The binder, an antibody Fv, covers one helix of a heavy-metal-associated domain-containing protein from Eubacteriales, along with the neighbouring loops and the edge of a strand. All structures and all changes in binding described here are computed, not measured.

Target sequence: MKKKITITGMNCGHCVARVKGIFEENNKVNNVEVMLEGSYVLLDSTLSDEEIVKILGEDYPVVSIEELLA

Starting Fv: VH: QVQLQESGPGLVKPSQTLSLTCTVSGYSITSGADDNWIRQHPGKGLEWIGYIHSITNIAYNPSLKSRVTISRDTSKNQFSLKLSSVTAADTAVYYCARYADNDWYWGQGTLVTVSS VL: DVVMTQSPLSLPVTLGQPASISCRSSQSLLLNEGYSPLEWFQQRPGQSPRLLIYGASNRQSGVPDRFSGSGSGTDFTLKISRVEAEDVGVYYCYQYLPKSPTFGQGTKLEIK

Numbering is sequential along each chain. Binder residues are labelled VH or VL, and unlabelled residues belong to the target. At the outset, VH faces Cys12, His14, Arg18 and Asp59, while VL reaches from Gly13 along the helix to Gly21 and across to Met35. Each mutant is built on and compared with the template, the best design up to that point.

VH D101Y replaces a CDR-H3 aspartate that only grazes Asn11 and Cys12. The predicted ranking is essentially unchanged. The tyrosine rests against Asn11 and some VL contacts rearrange, but extra bulk at this loop seems to offer no net benefit. The starting design remains the template.

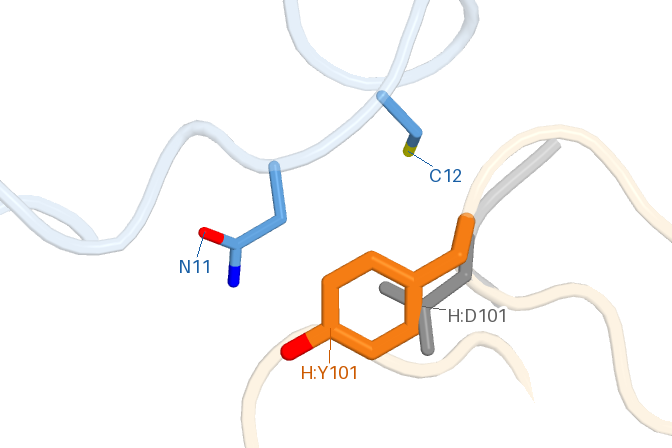
VH D101Y beside target Asn11 and Cys12, with the old side chain gray, the new one orange and target residues blue. The close-ups each come from a single predicted structure, whose polar contacts are dashed; the description keeps to bonds found in a majority of the models.

VH D101N + VL N32S neutralizes the same aspartate and shortens a CDR-L1 asparagine that lies against Glu33 and hydrogen-bonds to Lys20 and the Val32 backbone. The mutant comes out about level and is not kept. VH Asn101 has no lasting contact, and VL Ser32 bonds to the Val34 backbone, perhaps trading one polar anchor for another.

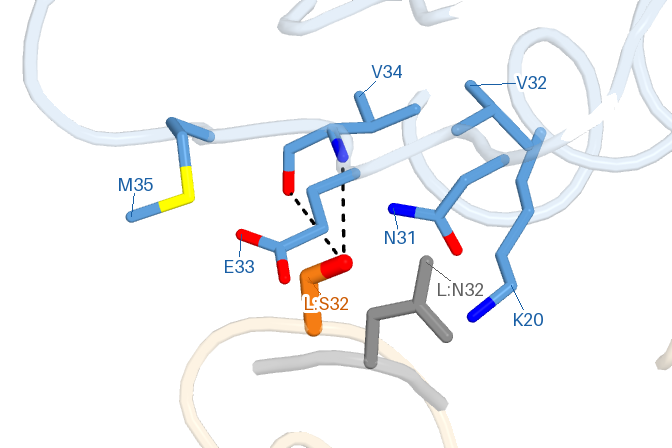
VL N32S near target Lys20 and the stretch from Asn31 to Met35.

VH Y51H + H53F alters CDR-H2, where the tyrosine leans on and hydrogen-bonds to Arg18 and the histidine touches Asp59. The pair is predicted to improve binding and becomes the template. VH His51 only brushes Arg18, but VH Phe53 nestles among Cys15, Arg18, Asp59 and Tyr60. Burying a nonpolar ring there plausibly outweighs the lost hydrogen bond, although neither mutation is tested alone.

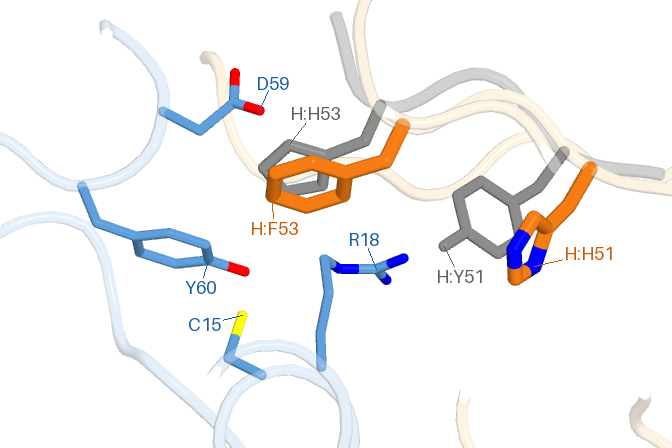
VH Y51H + H53F with target Cys15, Arg18, Asp59 and Tyr60.

In CDR-L3, VL P98E + K99S replaces a proline resting on Gly21 and a lysine salt-bridged to Glu25. The modelled interface is about as good as before, and the template stands. VL Glu98 finds no regular partner, while VL Ser99 hydrogen-bonds to Glu25, suggesting that the salt bridge is dispensable.

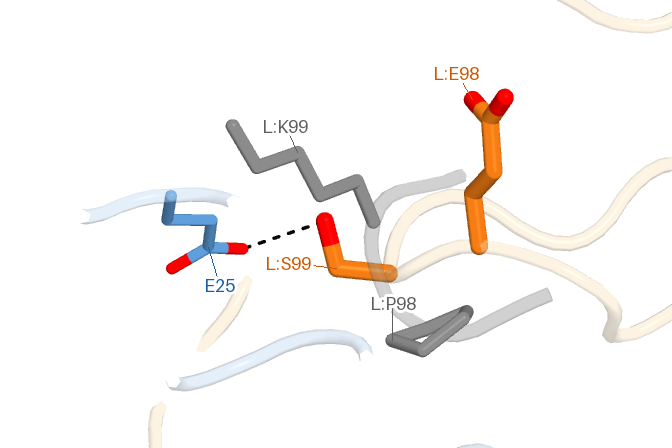
VL P98E + K99S near target Glu25, with the template overlaid on the mutant's pose.

VH F53M + VL Y96L + VL K99H changes the ring beside Arg18 and Tyr60, a tyrosine covering Gly13, His14 and Ala17, and the lysine paired with Glu25. The mutant ranks far lower and is discarded. It cannot be placed reliably on the target. Losing aromatic surface from both chains is a plausible cause, but the effects cannot be separated.

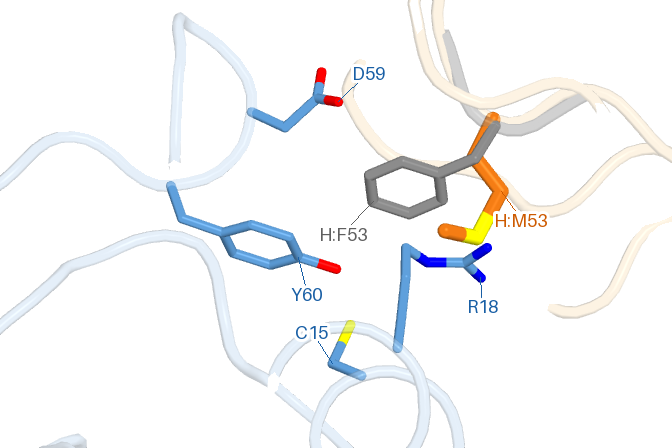
VH F53M, overlaid on the template's pose, with target Cys15, Arg18, Asp59 and Tyr60.

VH F53M + T56H + W104L combines the same phenylalanine substitution with changes to a threonine skimming Asp59 and a tryptophan against His14. This combination is predicted to impair binding and is dropped. VH Met53 retains only Arg18, and the other new side chains make no persistent contact. VH Asn57 gains a hydrogen bond to Arg18, but VH Asp34 loses its salt bridge to it. A flexible methionine may fill this site less well than a flat ring.

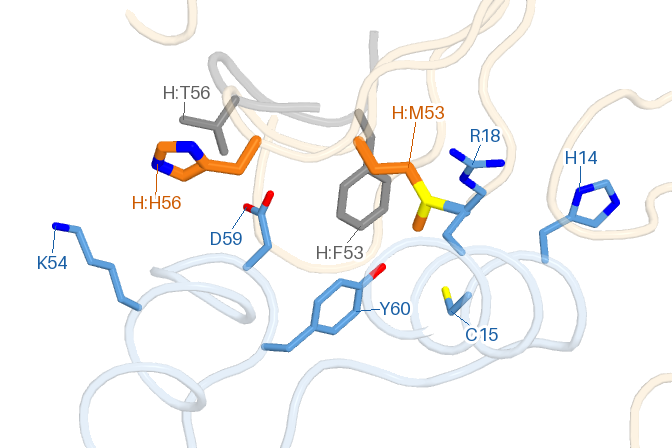
VH F53M + T56H with target residues including Cys15, Arg18, Asp59 and Tyr60.

VH Y99R puts a positive charge in place of a CDR-H3 ring lying against Cys12 and His14. It is predicted to destabilize the complex severely, and the template is retained. No dependable binding mode emerges, possibly because nothing in this design makes up for the ring's cover of those residues.

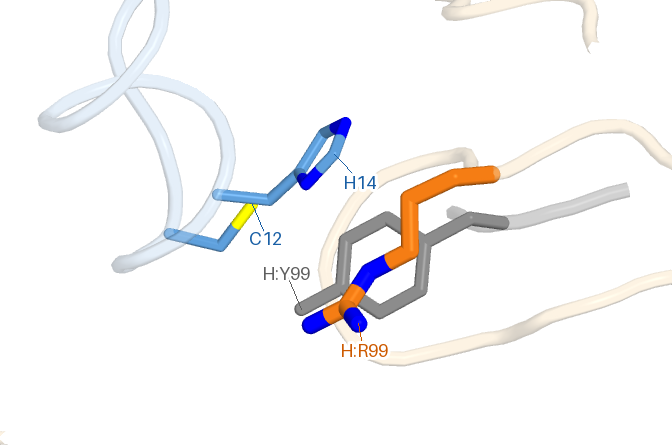
VH Y99R beside target Cys12 and His14.

VH D34P + S54D + N57K replaces the CDR-H1 partner of Arg18 and the serine and asparagine that hydrogen-bond to Asp59. The mutant comes out behind in the prediction and is set aside. VH Pro34 and VH Lys57 do not engage the target, VH Asp54 brings a negative charge close to Asp59, and VH Phe53 slips off Asp59. Lost polar bonds and charge repulsion probably both contribute.

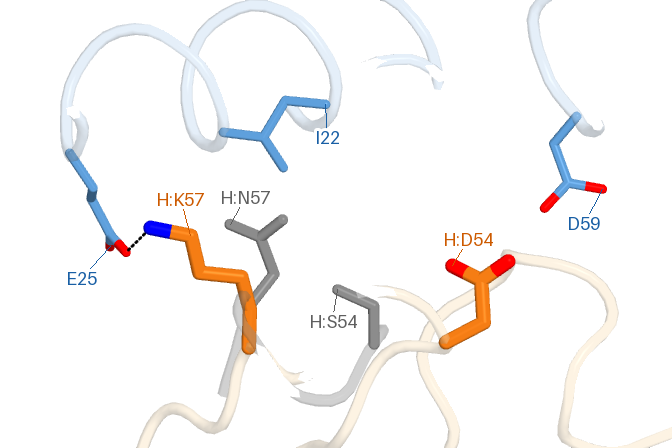
VH S54D + N57K with target Ile22, Glu25 and Asp59, the template overlaid on the mutant's pose.

VH D34Q changes only the aspartate salt-bridged to Arg18. It ranks lower and is not adopted. Its placement on the target is uncertain, but glutamine is longer and uncharged, so the result suggests that the charge pair matters.

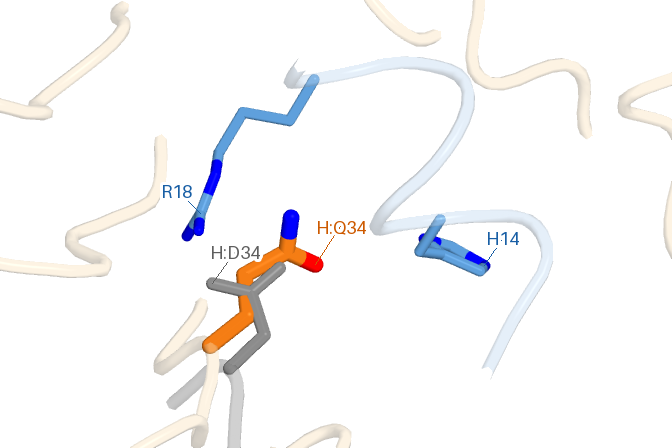
VH D34Q near target His14 and Arg18.

VH F53D + N102L exchanges the ring among Cys15, Arg18, Asp59 and Tyr60 for an acid, and an asparagine touching Cys12 for leucine. The modelled interface deteriorates sharply, so the template stays. The mutant has no well-defined position. An aspartate in a partly nonpolar site next to Asp59 is a likely liability, though the leucine may share responsibility.

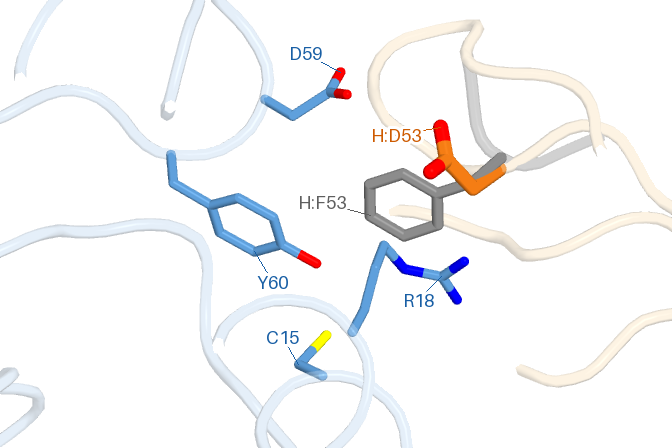
VH F53D, overlaid on the template's pose, with target Cys15, Arg18, Asp59 and Tyr60.

VL Y35L replaces a CDR-L1 tyrosine that sits on Gly13. The mutation is predicted to stabilize the complex and is carried forward. The leucine meets Val16 and Leu36, a natural match for an aliphatic side chain. Its smaller size may also let the loop settle closer: VL Leu31 now reaches Val16, VL Asn32 touches Met35, and VL Glu33 hydrogen-bonds to the Glu37 backbone.

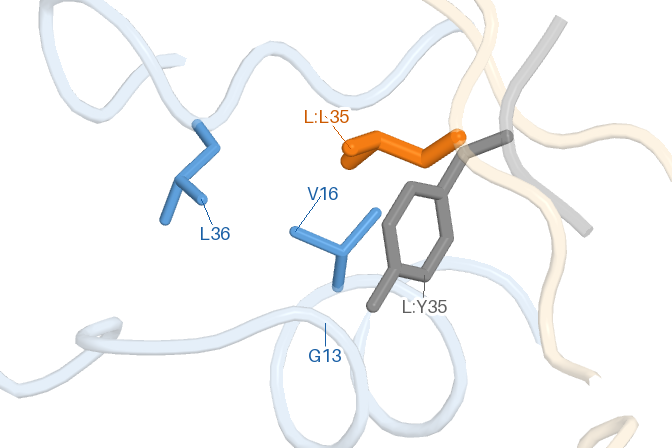
VL Y35L with target Gly13, Val16 and Leu36.

VL L31F + Y96H alters a leucine against Val16, Ala17 and Lys20 and the tyrosine over Gly13, His14 and Ala17. The pair falls far behind in the prediction and is discarded. With no trustworthy model of the complex, one can only infer that a larger residue crowds the helix, that a smaller, more polar ring covers it poorly, or both.

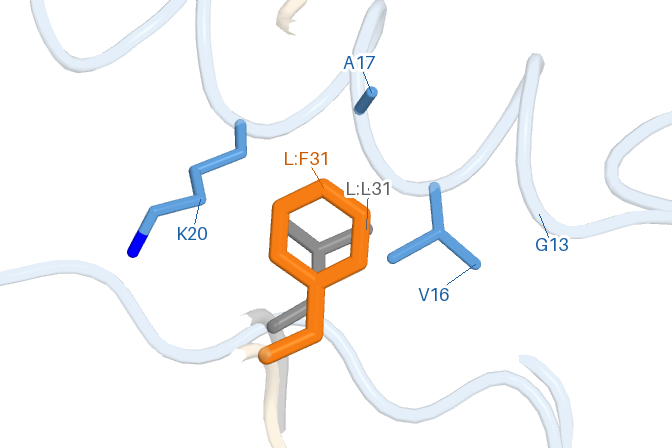
VL L31F, overlaid on the template's pose, with target Gly13, Val16, Ala17 and Lys20.

VH Y99R + N102Y replaces the tyrosine against Cys12 and His14 and an asparagine that now scarcely reaches Cys12. This mutant ranks higher and becomes the template. VH Tyr102 covers Cys12 and His14 and hydrogen-bonds to the Gly13 backbone. VH Arg99 lies along His14 and bonds to it, despite the nearby positive charge of Arg18. VH Asp101 moves against Cys12, while VH Trp104 leaves His14. Since VH Y99R alone fared so poorly, the new tyrosine probably takes over the old ring's role, although VL Y35L has also entered the template since then.

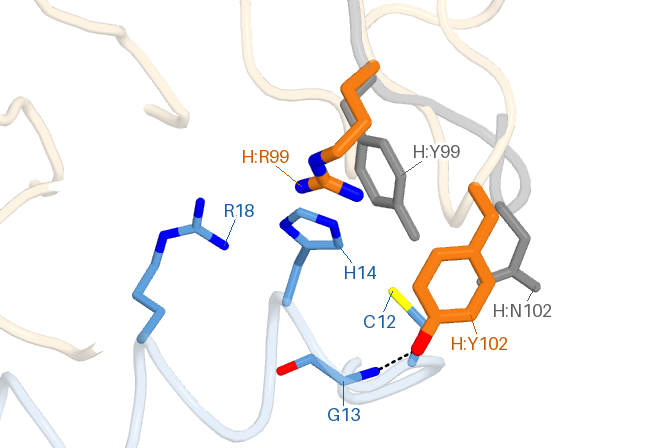
VH Y99R + N102Y with target Cys12, Gly13, His14 and Arg18.

VL N32D + Y96S + P98F changes the asparagine touching Met35, the tyrosine over Gly13, His14 and Ala17, and the proline against Lys20 and Gly21. It is predicted to impair binding greatly and is not kept. Its contacts cannot be assigned with confidence. Every mutant lacking VL Tyr96 has ranked far lower, which points to that ring, but each carries other mutations too.

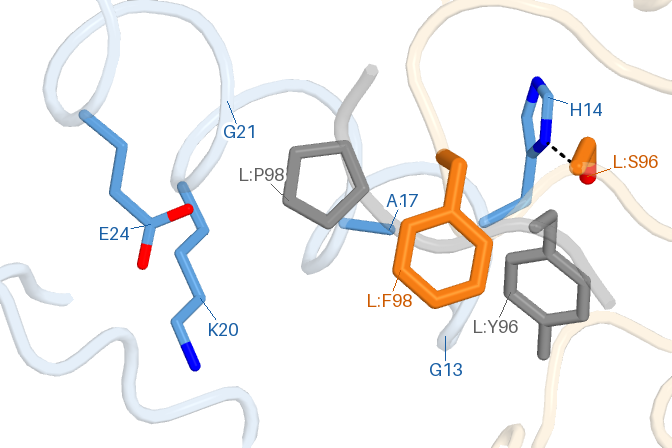
VL Y96S + P98F along the target helix, including Gly13, His14, Ala17, Lys20 and Gly21.

VH Y102I removes the ring that covers Cys12 and His14 and bonds to the Gly13 backbone. The mutant ranks much lower, and the tyrosine is retained. Isoleucine makes no sustained contact. VH Asp34 gains a hydrogen bond to His14, but those from VL Glu39 to His14 and from VH Asn57 to Asp59 disappear. Hydrophobicity alone seems insufficient here, consistent with VH Arg99 needing an aromatic neighbour.

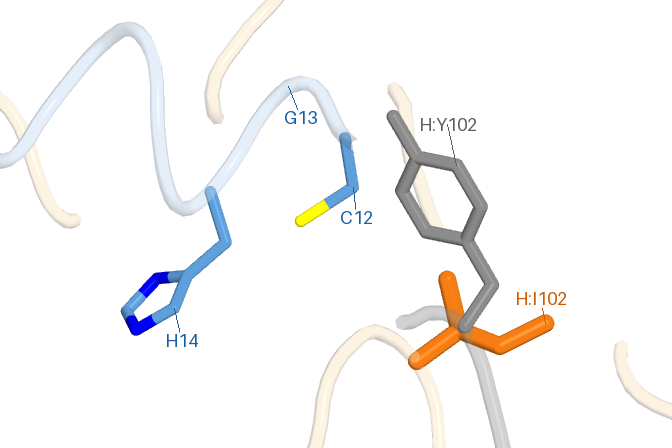
VH Y102I beside target Cys12, Gly13 and His14.

VH D103N + VL N32S + VL P37A changes the asparagine against Met35 and, on either side of the Fv, an aspartate and a proline with no regular target contact. The modelled interface improves, and all three mutations enter the template. VL Ser32 bonds to the Val34 backbone, VL Leu31 gains Gly13, and VL Pro98 gains Ala17, while VH Asn103 and VL Ala37 stay off the target. The serine made the same bond earlier without a net gain, so the benefit may depend on the newer template or on indirect effects of the other mutations.

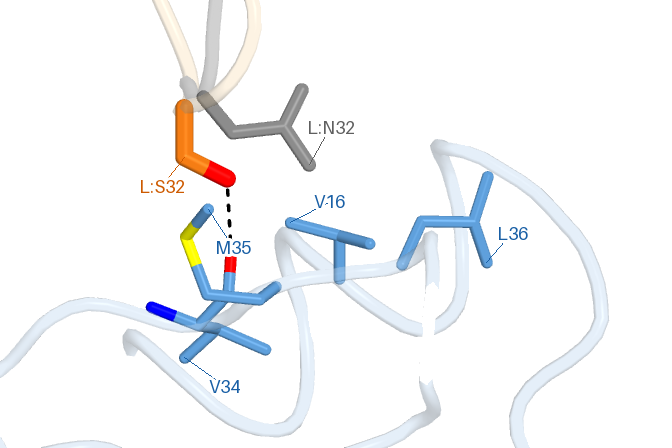
VL N32S with target Val16, Val34, Met35 and Leu36.

VL E33N shortens and neutralizes a glutamate that lies along Met35 and Leu36 and hydrogen-bonds to the backbone of Leu36 and Glu37. A large destabilization of the complex is predicted, and the mutation is dropped. The mutant finds no convincing orientation. Asparagine probably lacks the reach and charge to hold those backbone groups.

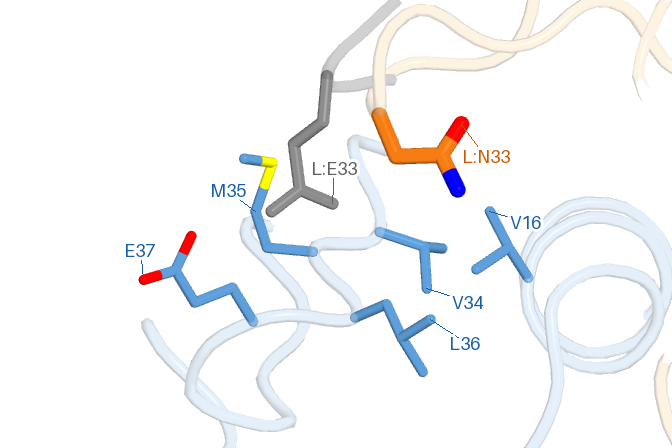
VL E33N near target Val16 and the stretch from Val34 to Glu37.

VH S54F + VL P98I replaces the serine bonded to Asp59 and the proline against Ala17 and Gly21. The mutant comes out far behind in the prediction, leaving the template unchanged. VH Phe54 contacts Gly9, Cys15, Asp59 and Tyr60, and neighbouring residues form new hydrogen bonds to Asp59. However, VH Phe53 shifts from Asp59 and Tyr60 to Cys15, the VH Asp34 salt bridge to Arg18 breaks, and VL Ile98 does not hold the helix. The added ring appears to compete with existing contacts, though the isoleucine may also be costly.

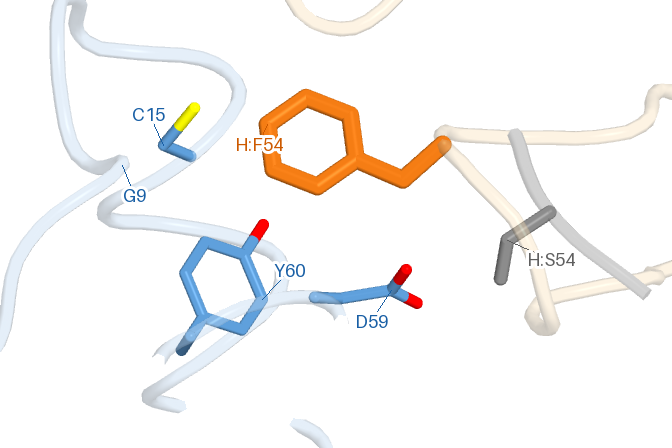
VH S54F with target Gly9, Cys15, Asp59 and Tyr60.

The best design overall carries VH Y51H + H53F + Y99R + N102Y + D103N and VL N32S + Y35L + P37A. It ranks far higher than the starting Fv, and its interface is predicted with confidence.

Final Fv: VH: QVQLQESGPGLVKPSQTLSLTCTVSGYSITSGADDNWIRQHPGKGLEWIGHIFSITNIAYNPSLKSRVTISRDTSKNQFSLKLSSVTAADTAVYYCARRADYNWYWGQGTLVTVSS VL: DVVMTQSPLSLPVTLGQPASISCRSSQSLLLSEGLSALEWFQQRPGQSPRLLIYGASNRQSGVPDRFSGSGSGTDFTLKISRVEAEDVGVYYCYQYLPKSPTFGQGTKLEIK

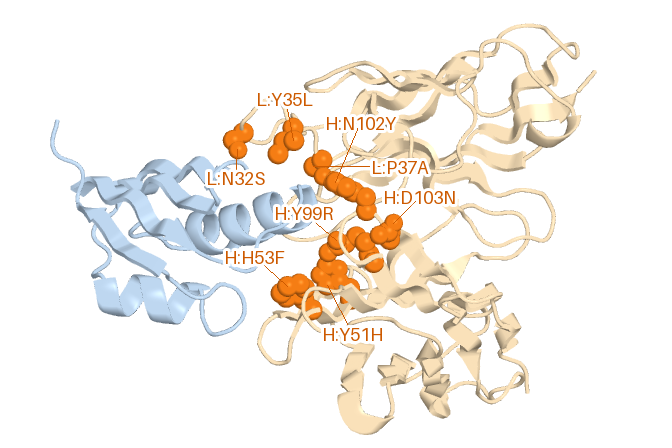
The final complex, with the target pale blue, the binder pale orange and side chains that differ from the start as orange spheres.

On this target, the predictions favor aromatic cover around the start of the helix: VH Tyr102 over Cys12 and His14, and probably VL Tyr96 over Gly13, His14 and Ala17. VH Arg99 and VL Glu39 supply hydrogen bonds to His14, but the arginine is favored only in designs that also have VH Tyr102. Around Arg18, Asp59 and Tyr60, the preferred arrangement is an acid at VH 34, a nonpolar ring at VH 53 and a small hydrogen-bond donor at VH 54. The patch around Val16 and Leu36 suits leucines at VL 31 and VL 35, while the backbone from Val34 to Glu37 takes hydrogen bonds from VL Ser32 and the longer VL Glu33. Substitutions tried at VH 101 and the loss of the VL Lys99 salt bridge in its paired mutant make little difference. The predictions argue against placing acids beside Asp59, neutralizing VH Asp34, shortening VL Glu33, leaving Cys12 and His14 without a CDR-H3 ring, and adding bulk that displaces established contacts.